The starting design is an antibody Fv, with heavy (HC) and light (LC) chains, modelled against an HMG box domain-containing protein from Rhizophagus.

Target sequence: MNININDINDDVDALNQEIANGPPLFPAPNIIPELITAQFTRRKCSRGKRRINGYGLFKLFIISQTSANSRVAINKVAGDLWNSATPDNKQEYINLCSQIN

Starting design: VH: EVQLQQSGPELVRPGASMKISCKASGYSFDDYQDNWVKQSHGKNLEWIGLINPLFNYTSYNQKFKGKATLTVDKSSSTAYMELLSLTSEDSAVYYCARLVFDFDGHRIFDYWGQGTTLTVSS VL: QAVVTQESALTTSPGETVTLTCRSSTGAVTTGQNANWVQEKPDHLFTGLIGGTSIRNPGVPARFSGSLIGDKAALTITGAQTEDEAIYFCALGIGTRTVFGGGTKLTVL

Modelled complex:
């Protein structure tokens, strides 16, 4: 019986482990806007003006501090963590996003 | 003008440790992940791990846990990899590589260092 | 234990189209594996060509394109040139790791 390393559950578990070992997701780190600047510069040439919301900033922070490459797992983990976060914790990212925008 | 300049070749004895440097220029060091790759026998590539300088966050290939330690010096825009308890199996060329990431979940290698040849003599 | 498999060698001629493939032992390659293609030229000169399956890095010639063909990642060189003679590695994201293929030596005669 082959173990499927690309199994979405294994990718989710690996990502959650990296998050648990990394910097706290809350409170929002003040340096996240620097990540947006770099990513915005990278994407300028492909499309016009693009805005990011508080969830998008949260997701970018998760991506920046992990090595996970399963985009399905990234979206599931980030979505679940965001949906379970307190309104105050979400507001931290929303406020940072408003400062960038 | 993006460049990753690695330290020169090394000849070391078994059991020693050594540290390879990777100096970044032409970009904002804190905005990208630095990755390390081993090339054995002039062909086989193995991913060792990565470090995000902004958070000093590291992730390792399980095979290299305990063998490699990744660090950064943000003031000099330099990434380091220390290899411990060297054996002849560690003789290889080691590369640093810049990794671009975005909010769509893409992870892209673009610029590579010139490589550092490590020879562990018996 | 994931293995990423590439053709060991391919030969083409200037002006021809050649396609290199990248297969995973863990299942079909999708955009979720963030396929990367990296070129190695003599004296350990590595250049990232494509990442995210199909995204060409800045400065990479348009003749290089990335795609999925069936259950594999693919690098296509449309109108190969003599300077394209090199070793091409694919890399796939599997779990939290990057796994490299064995590389394809492309000869352009």
């Amino acid at each position: 019986m082959n173990i499927n390393i690309n199994d979405i559950n294994d990718d989710v578990d690996a990502l959650n482990q990296e998050i648990a070992n990394g910097p706290p997701l809350f409170p929002a780190p003040n340096i996240i806007p620097e990540l947006i600047t770099a990513q915005f510069t990278r994407r300028k040439c492909s499309r016009g003006k693009r805005r990011i919301n508080g969830y998008g900033l949260f997701k970018l922070f998760i991506i920046s501090q992990t090595s996970a490459n399963s985009r399905v797992a990234i979206n599931k983990v980030a979505g679940d963590l965001w949906n379970s976060a307190t309104p105050d914790n979400k507001q931290e990212y929303i406020n940072l996003c408003s400062q960038i925008n | 003008e993006v460049q990753l300049q690695q330290s020169g070749p090394e000849l070391v004895r078994p059991g020693a440790s050594m540290k390879i440097s990777c100096k970044a220029s032409g970009y904002s060091f804190d905005d990208y992940q630095d990755n390390w790759v081993k090339q054995s026998h002039g062909k086989n590539l193995e991913w060792i791990g990565l470090i995000n300088p902004l958070f000093n966050y590291t992730s390792y290939n399980q095979k290299f846990k305990g063998k490699a330690t990744l660090t950064v010096d943000k003031s000099s825009s330099t990434a380091y990899m220390e290899l411990l308890s060297l054996t002849s199996e560690d003789s290889a060329v080691y590369y640093c590589a810049r990794l671009v990431f975005d909010f769509d979940g893409h992870r892209i290698f673009d610029y590579w260092g010139q490589g550092t040849t490590l020879t562990v003599s018996s | 234990q994931a293995v990423v498999t590439q053709e060991s060698a391919l030969t083409t001629s200037p002006g021809e189209t050649v396609t290199l493939t990248c297969r995973s032992s863990t299942g079909a390659v999708t955009t979720g594996q963030n396929a990367n293609w990296v070129q190695e030229k003599p004296d350990h000169l590595f250049t990232g060509l494509i990442g995210g399956t199909s995204i060409r890095n800045p400065g990479v010639p348009a003749r290089f394109s990335g795609s999925l063909i069936g259950d594999k990642a693919a690098l296509t060189i449309t109108g190969a040139q003599t300077e394209d003679e090199a070793i091409y590695f694919c890399a796939l994201g599997i779990g939290t790791r990057t796994v490299f293929g064995g590389g394809t030596k492309l000869t352009v005669l």

Numbering is sequential along each chain, and residues without an HC or LC label belong to the target. All structures and binding effects here are computed, not measured.

The heavy chain makes most of the contacts. HC L54, HC F55 and HC F101 cover a nonpolar surface including I31, L35, L60, F61 and I63, while HC D102 and HC D104 pair with the basic stretch containing R43 and R50. Both chains hydrogen-bond to the loop from T66 to N69.

## Trial 1: HC N52H, HC F103Q, LC G93H

HC N52 hydrogen-bonds to the S64 backbone, HC F103 lies against R43, R50, I52 and L60, and LC G93 grazes N69. These mutations are predicted to leave the binder about as potent as the starting design. The pose shifts: HC H52 bonds to Q39, HC Q103 to T41 and R50, and LC H93 meets N69. New polar contacts may offset lost nonpolar ones. The starting design remains the current lead.

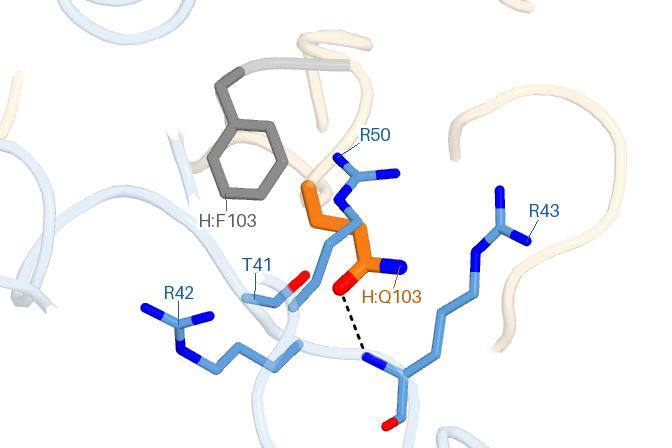
HC F103Q near T41, R42, R43 and R50, with the old binder overlaid on the new pose (old side chain gray, new orange, target blue). Throughout, dashed lines are the polar contacts of just the one model drawn; the description keeps to bonds found in a majority of the models.

## Trial 2: HC L54V, HC F55Y, LC T96S

Both heavy-chain residues cover I31 and L35, and HC F55 also reaches P23 and F61. LC T96 touches A14, E18 and S67. With these substitutions, the binder is expected to bind about as tightly. HC V54 recedes, HC Y55 lies against P23 and Q65, and LC S96 keeps only S67. Some coverage here appears dispensable, though new contacts elsewhere may compensate. The current lead stays.

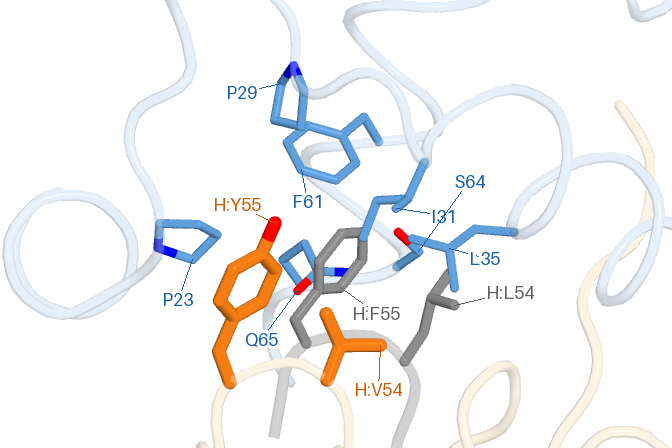
HC F55Y and HC L54V near P23, I31, L35, F61 and Q65.

## Trial 3: HC F103P

HC F103 spans two arginines, R43 and R50, as well as I52 and L60. In silico, proline should leave affinity about the same. It retains the two nonpolar partners, and HC D110 gains a salt bridge to R42. An aromatic ring seems unnecessary here, but proline is not adopted.

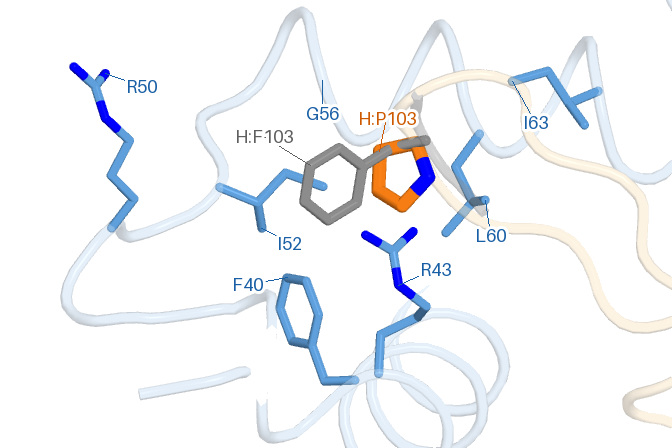
HC F103P near R43, R50, I52 and L60.

## Trial 4: HC F103W

The same phenylalanine, between R43, R50, I52 and L60, now becomes larger. Tryptophan is predicted to render the binder about equally potent. It contacts F40, T41, R50 and I52, while HC F101 loses L60 and S64. This site apparently accommodates very different shapes without rewarding them, and phenylalanine stays.

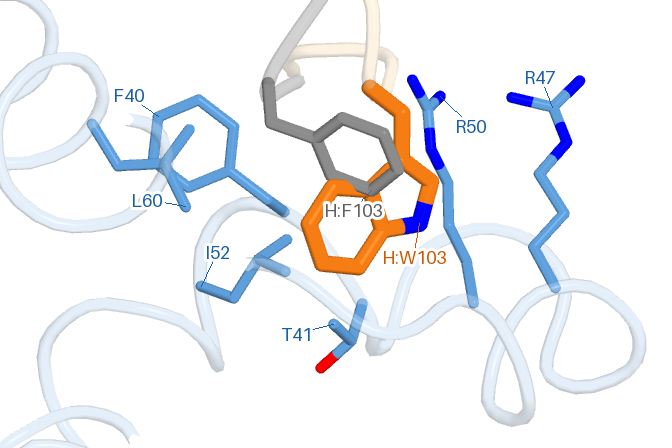
HC F103W near F40, T41, R50 and I52, with the old binder overlaid on the new pose.

## Trial 5: HC S59R

HC S59 hydrogen-bonds to E18 and S67. With arginine, the binder is expected to bind about as tightly. HC R59 touches both and forms a salt bridge with E18, which may merely replace the value of the serine's bonds. The current lead is unchanged.

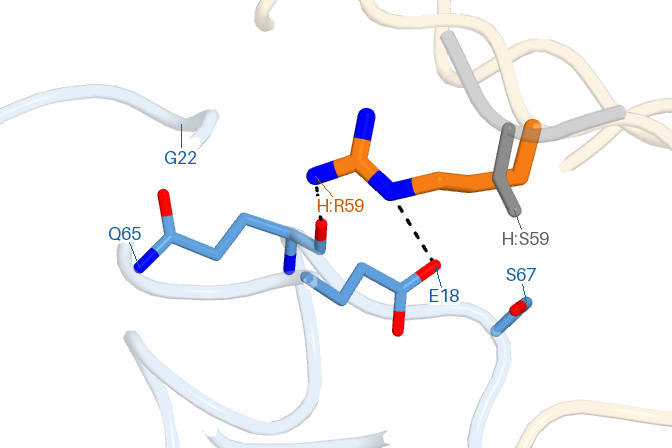
HC S59R near E18, Q65 and S67.

## Trial 6: HC D31F, HC Y57R, LC G95S

HC D31 touches A38. HC Y57 bonds to E18 and Q65 and rests against T66, while LC G95 shares a backbone hydrogen bond with N69. In silico, the combination should raise affinity greatly, and it becomes the current lead.

HC F31 spreads over I31, E34, L35 and A38, and its backbone bonds to Q39. HC R57 stays beside E18 and Q65, and LC S95 adds bonds to D11 and N69. Replacing a carboxylate with a ring plausibly suits a largely nonpolar helix face whose charged residue, E34, is acidic. Still, no mutation can be credited individually.

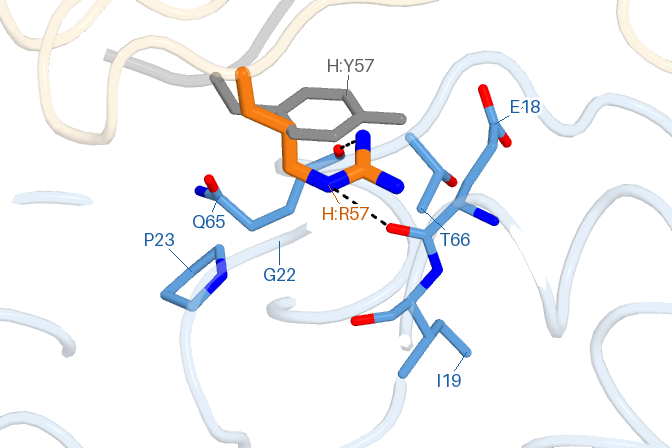
HC Y57R near E18, Q65 and T66.

## Trial 7: HC R57K

HC R57 lies against E18 and bonds to the Q65 backbone. Lysine is predicted to leave potency about level with the current lead. It keeps both contacts and also bonds to the E18 backbone, suggesting that either long, basic side chain serves. Arginine is retained.

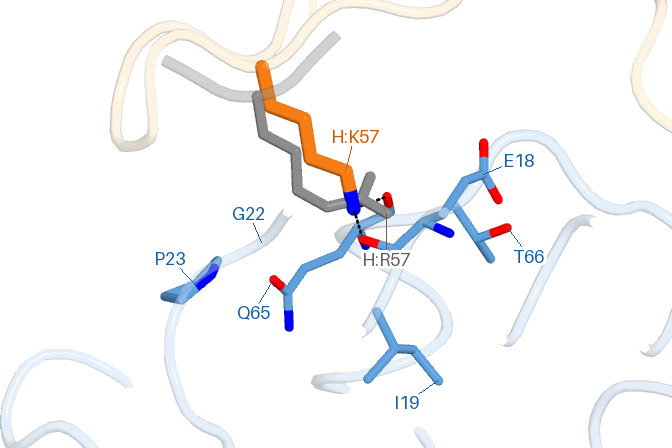
HC R57K near E18, P23 and Q65.

## Trial 8: LC T98W

LC T98 has no persistent target contact. With tryptophan, the binder is expected to bind more tightly, and the mutation joins the current lead. The ring only brushes N69, but HC R57 moves from E18 and Q65 to N21, and HC F101 regains a backbone bond to Q39. The benefit may be indirect, with the bulky ring adjusting neighbouring loops.

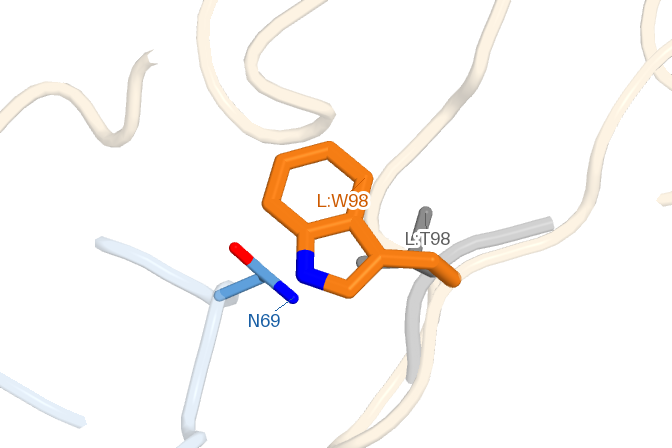
LC T98W beside N69.

## Trial 9: HC L54G, LC G93R, LC S95R

HC L54 touches I31, LC G93 grazes N69, and LC S95 bonds to D11 and N69. In silico, these mutations should lower affinity sharply, and they are discarded. The pose shifts, and HC G54 loses contact. LC R93 reaches A68 and N69, while LC R95 forms a salt bridge with D11 but loses the backbone bond to N69. The arginines may crowd this loop, although the glycine could also be responsible.

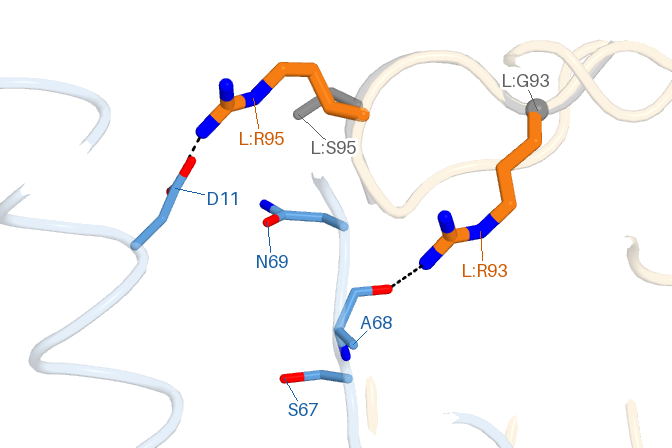
LC S95R and LC G93R near D11, A68 and N69, with the old binder overlaid on the new pose.

## Trial 10: HC F101E

HC F101 nestles against Q39, I63 and S64, with its backbone bonded to Q39. Glutamate is predicted to render the binder far less potent. Only the I63 contact survives, probably because a carboxylate is costly to bury and cannot fill the ring's space. Phenylalanine stays.

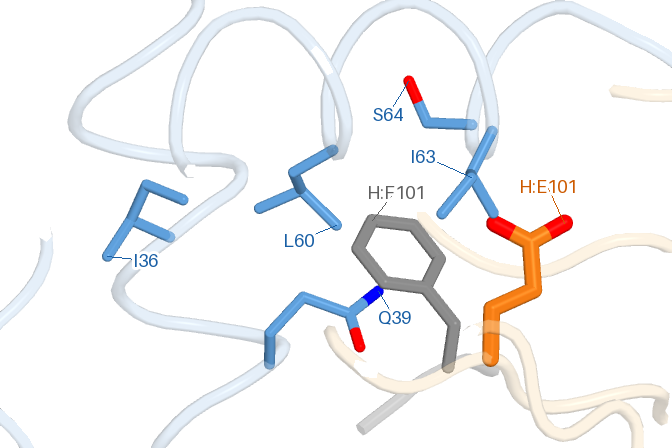
HC F101E near I36, Q39, L60, I63 and S64.

## Trial 11: HC H106R

HC H106 makes only glancing contact with R71. With arginine, the binder is expected to bind more tightly, and this becomes the current lead. HC R106 is just as peripheral, so the contacts do not explain the gain.

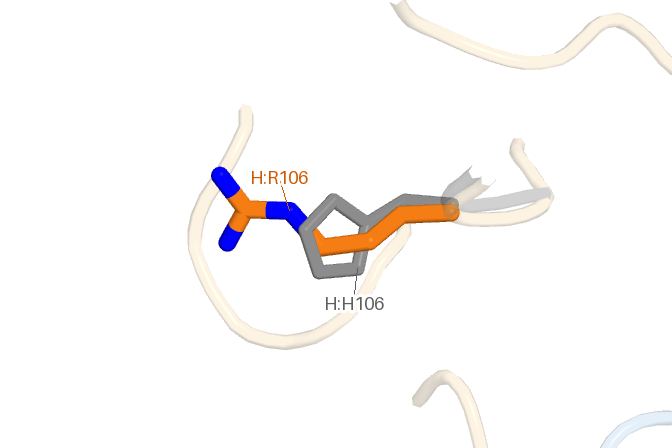
HC H106R, with no target residue close enough to draw.

## Trial 12: HC Y32H, HC D102E, LC W98Q

HC Y32 bonds to the A38 backbone and rests against A38 and Q39. HC D102 now only skims F40, S46 and L60, and LC W98 brushes N69. In silico, this set should lower affinity, and it is dropped.

HC H32 keeps A38 but loses Q39, HC E102 pairs with R43, and LC Q98 bonds to N69. Meanwhile HC D104 loses its salt bridge to R50, and HC F101 loses I36 and L60. Removing the previously helpful tryptophan may contribute, but its effect is not isolated here.

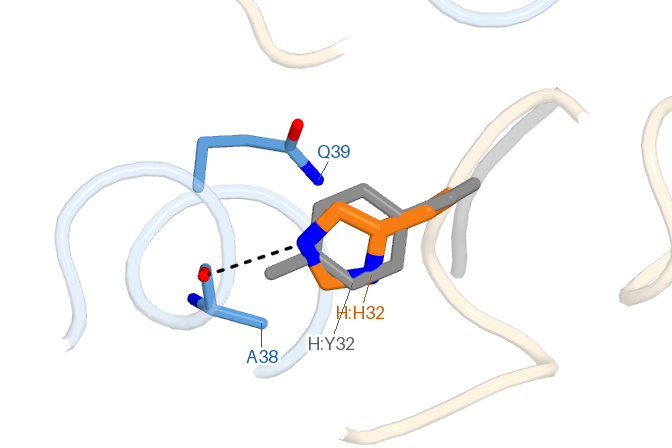
HC Y32H beside A38 and Q39.

## Trial 13: HC L50K, LC N57G, LC R97S

HC L50 lightly touches S67, LC N57 hydrogen-bonds to R43, and LC R97 grazes N69. Together, the mutations are predicted to render the binder far less potent, and none is kept. HC K50 presses against S67 and LC S97 bonds to N69, but LC G57 loses R43. The bonds from HC Q33 to T66 and LC N34 to N69 also disappear, suggesting a disturbed grip on that loop.

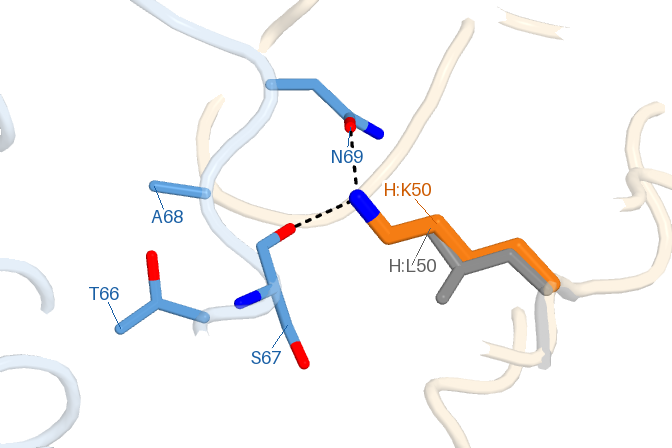
HC L50K near T66, S67, A68 and N69, with the old binder overlaid on the new pose.

## Trial 14: LC R97S

LC R97, at the fringe of N69, now changes alone. With serine, the binder is expected to bind less tightly, so arginine stays. Serine also just grazes N69, yet contacts with I36, R43 and R71 are lost elsewhere. The arginine may support the binder's loops indirectly, and its removal could explain part of the previous trial's larger decline.

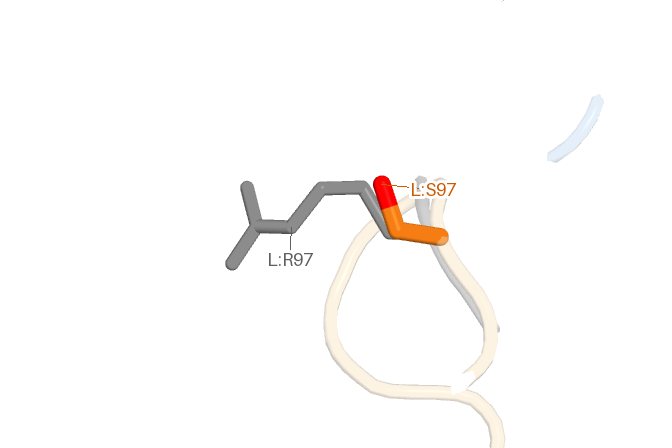
LC R97S, with no target residue close enough to draw.

## Trial 15: HC F101K

In the current lead, HC F101 sits among I36, Q39, L60, I63 and S64. In silico, lysine should lower affinity sharply, and it is rejected. It hydrogen-bonds to Q39, T41, I63 and S64 but abandons I36 and L60. Since both charges fare badly here, the pocket probably favors nonpolar bulk over extra hydrogen bonds.

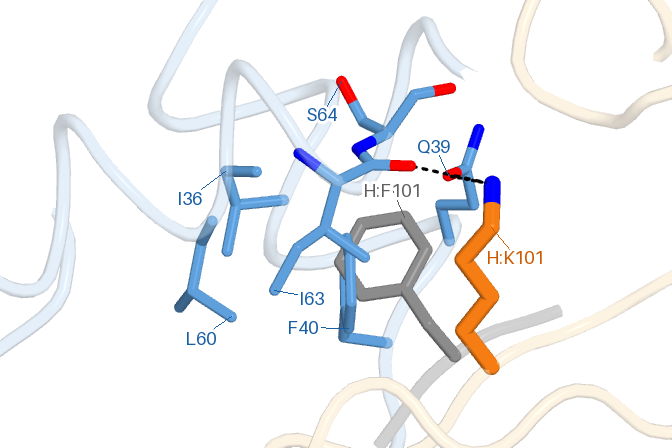
HC F101K near I36, Q39, L60, I63 and S64.

## Trial 16: HC I108V

HC I108 makes slight contact with R43. Valine is predicted to render the binder less potent, so isoleucine stays. The shorter side chain loses that contact, while HC F31 and HC Y32 lose contacts with Q39 and HC F101 leaves I36. The missing methyl group may help position the heavy-chain loops.

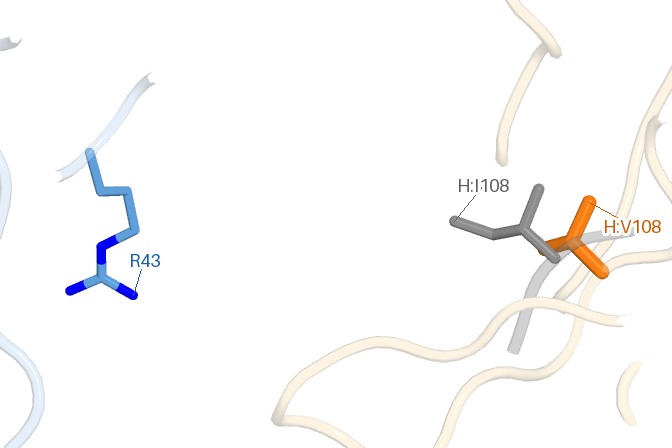
HC I108V beside R43.

## What the predictions favor

The best design carries HC D31F, HC Y57R, HC H106R, LC G95S and LC T98W. Its modelled interface is confident, and it is predicted to bind far more tightly than the starting design.

Final design: VH: EVQLQQSGPELVRPGASMKISCKASGYSFDFYQDNWVKQSHGKNLEWIGLINPLFNRTSYNQKFKGKATLTVDKSSSTAYMELLSLTSEDSAVYYCARLVFDFDGRRIFDYWGQGTTLTVSS VL: QAVVTQESALTTSPGETVTLTCRSSTGAVTTGQNANWVQEKPDHLFTGLIGGTSIRNPGVPARFSGSLIGDKAALTITGAQTEDEAIYFCALGISTRWVFGGGTKLTVL

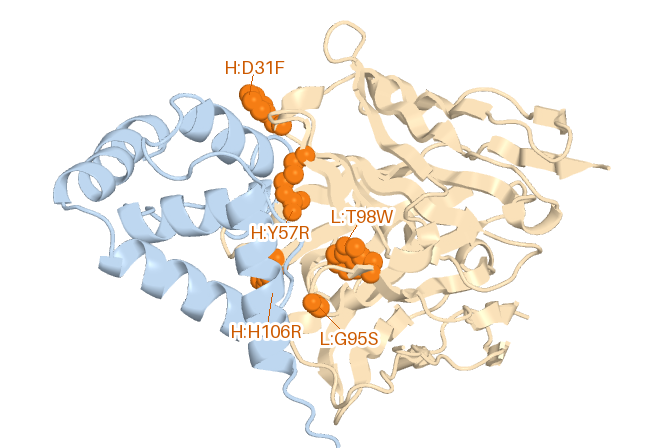
The final complex, with the target pale blue, the binder pale orange and the mutated side chains as orange spheres.

The predictions favor aromatic side chains against the target's helices: HC F101 among I36, L60 and I63, HC F31 and HC Y32 around A38, and HC F55 against P23 and F61. The loop from T66 to N69 takes hydrogen bonds, largely to its backbone, from HC Q33, HC R107, LC N34, LC T96 and the small LC S95. In the basic stretch, acidic HC D104 pairs with R50 and polar LC N57 with R43.

HC 103 tolerates varied shapes, and HC 57 accepts arginine or lysine. Large side chains are favored at HC R106, HC I108, LC R97 and LC W98, despite their scant direct contact. The models argue against charge at HC 101, against trimming HC I108 or LC R97, and against trading established contacts for a new salt bridge or hydrogen bond.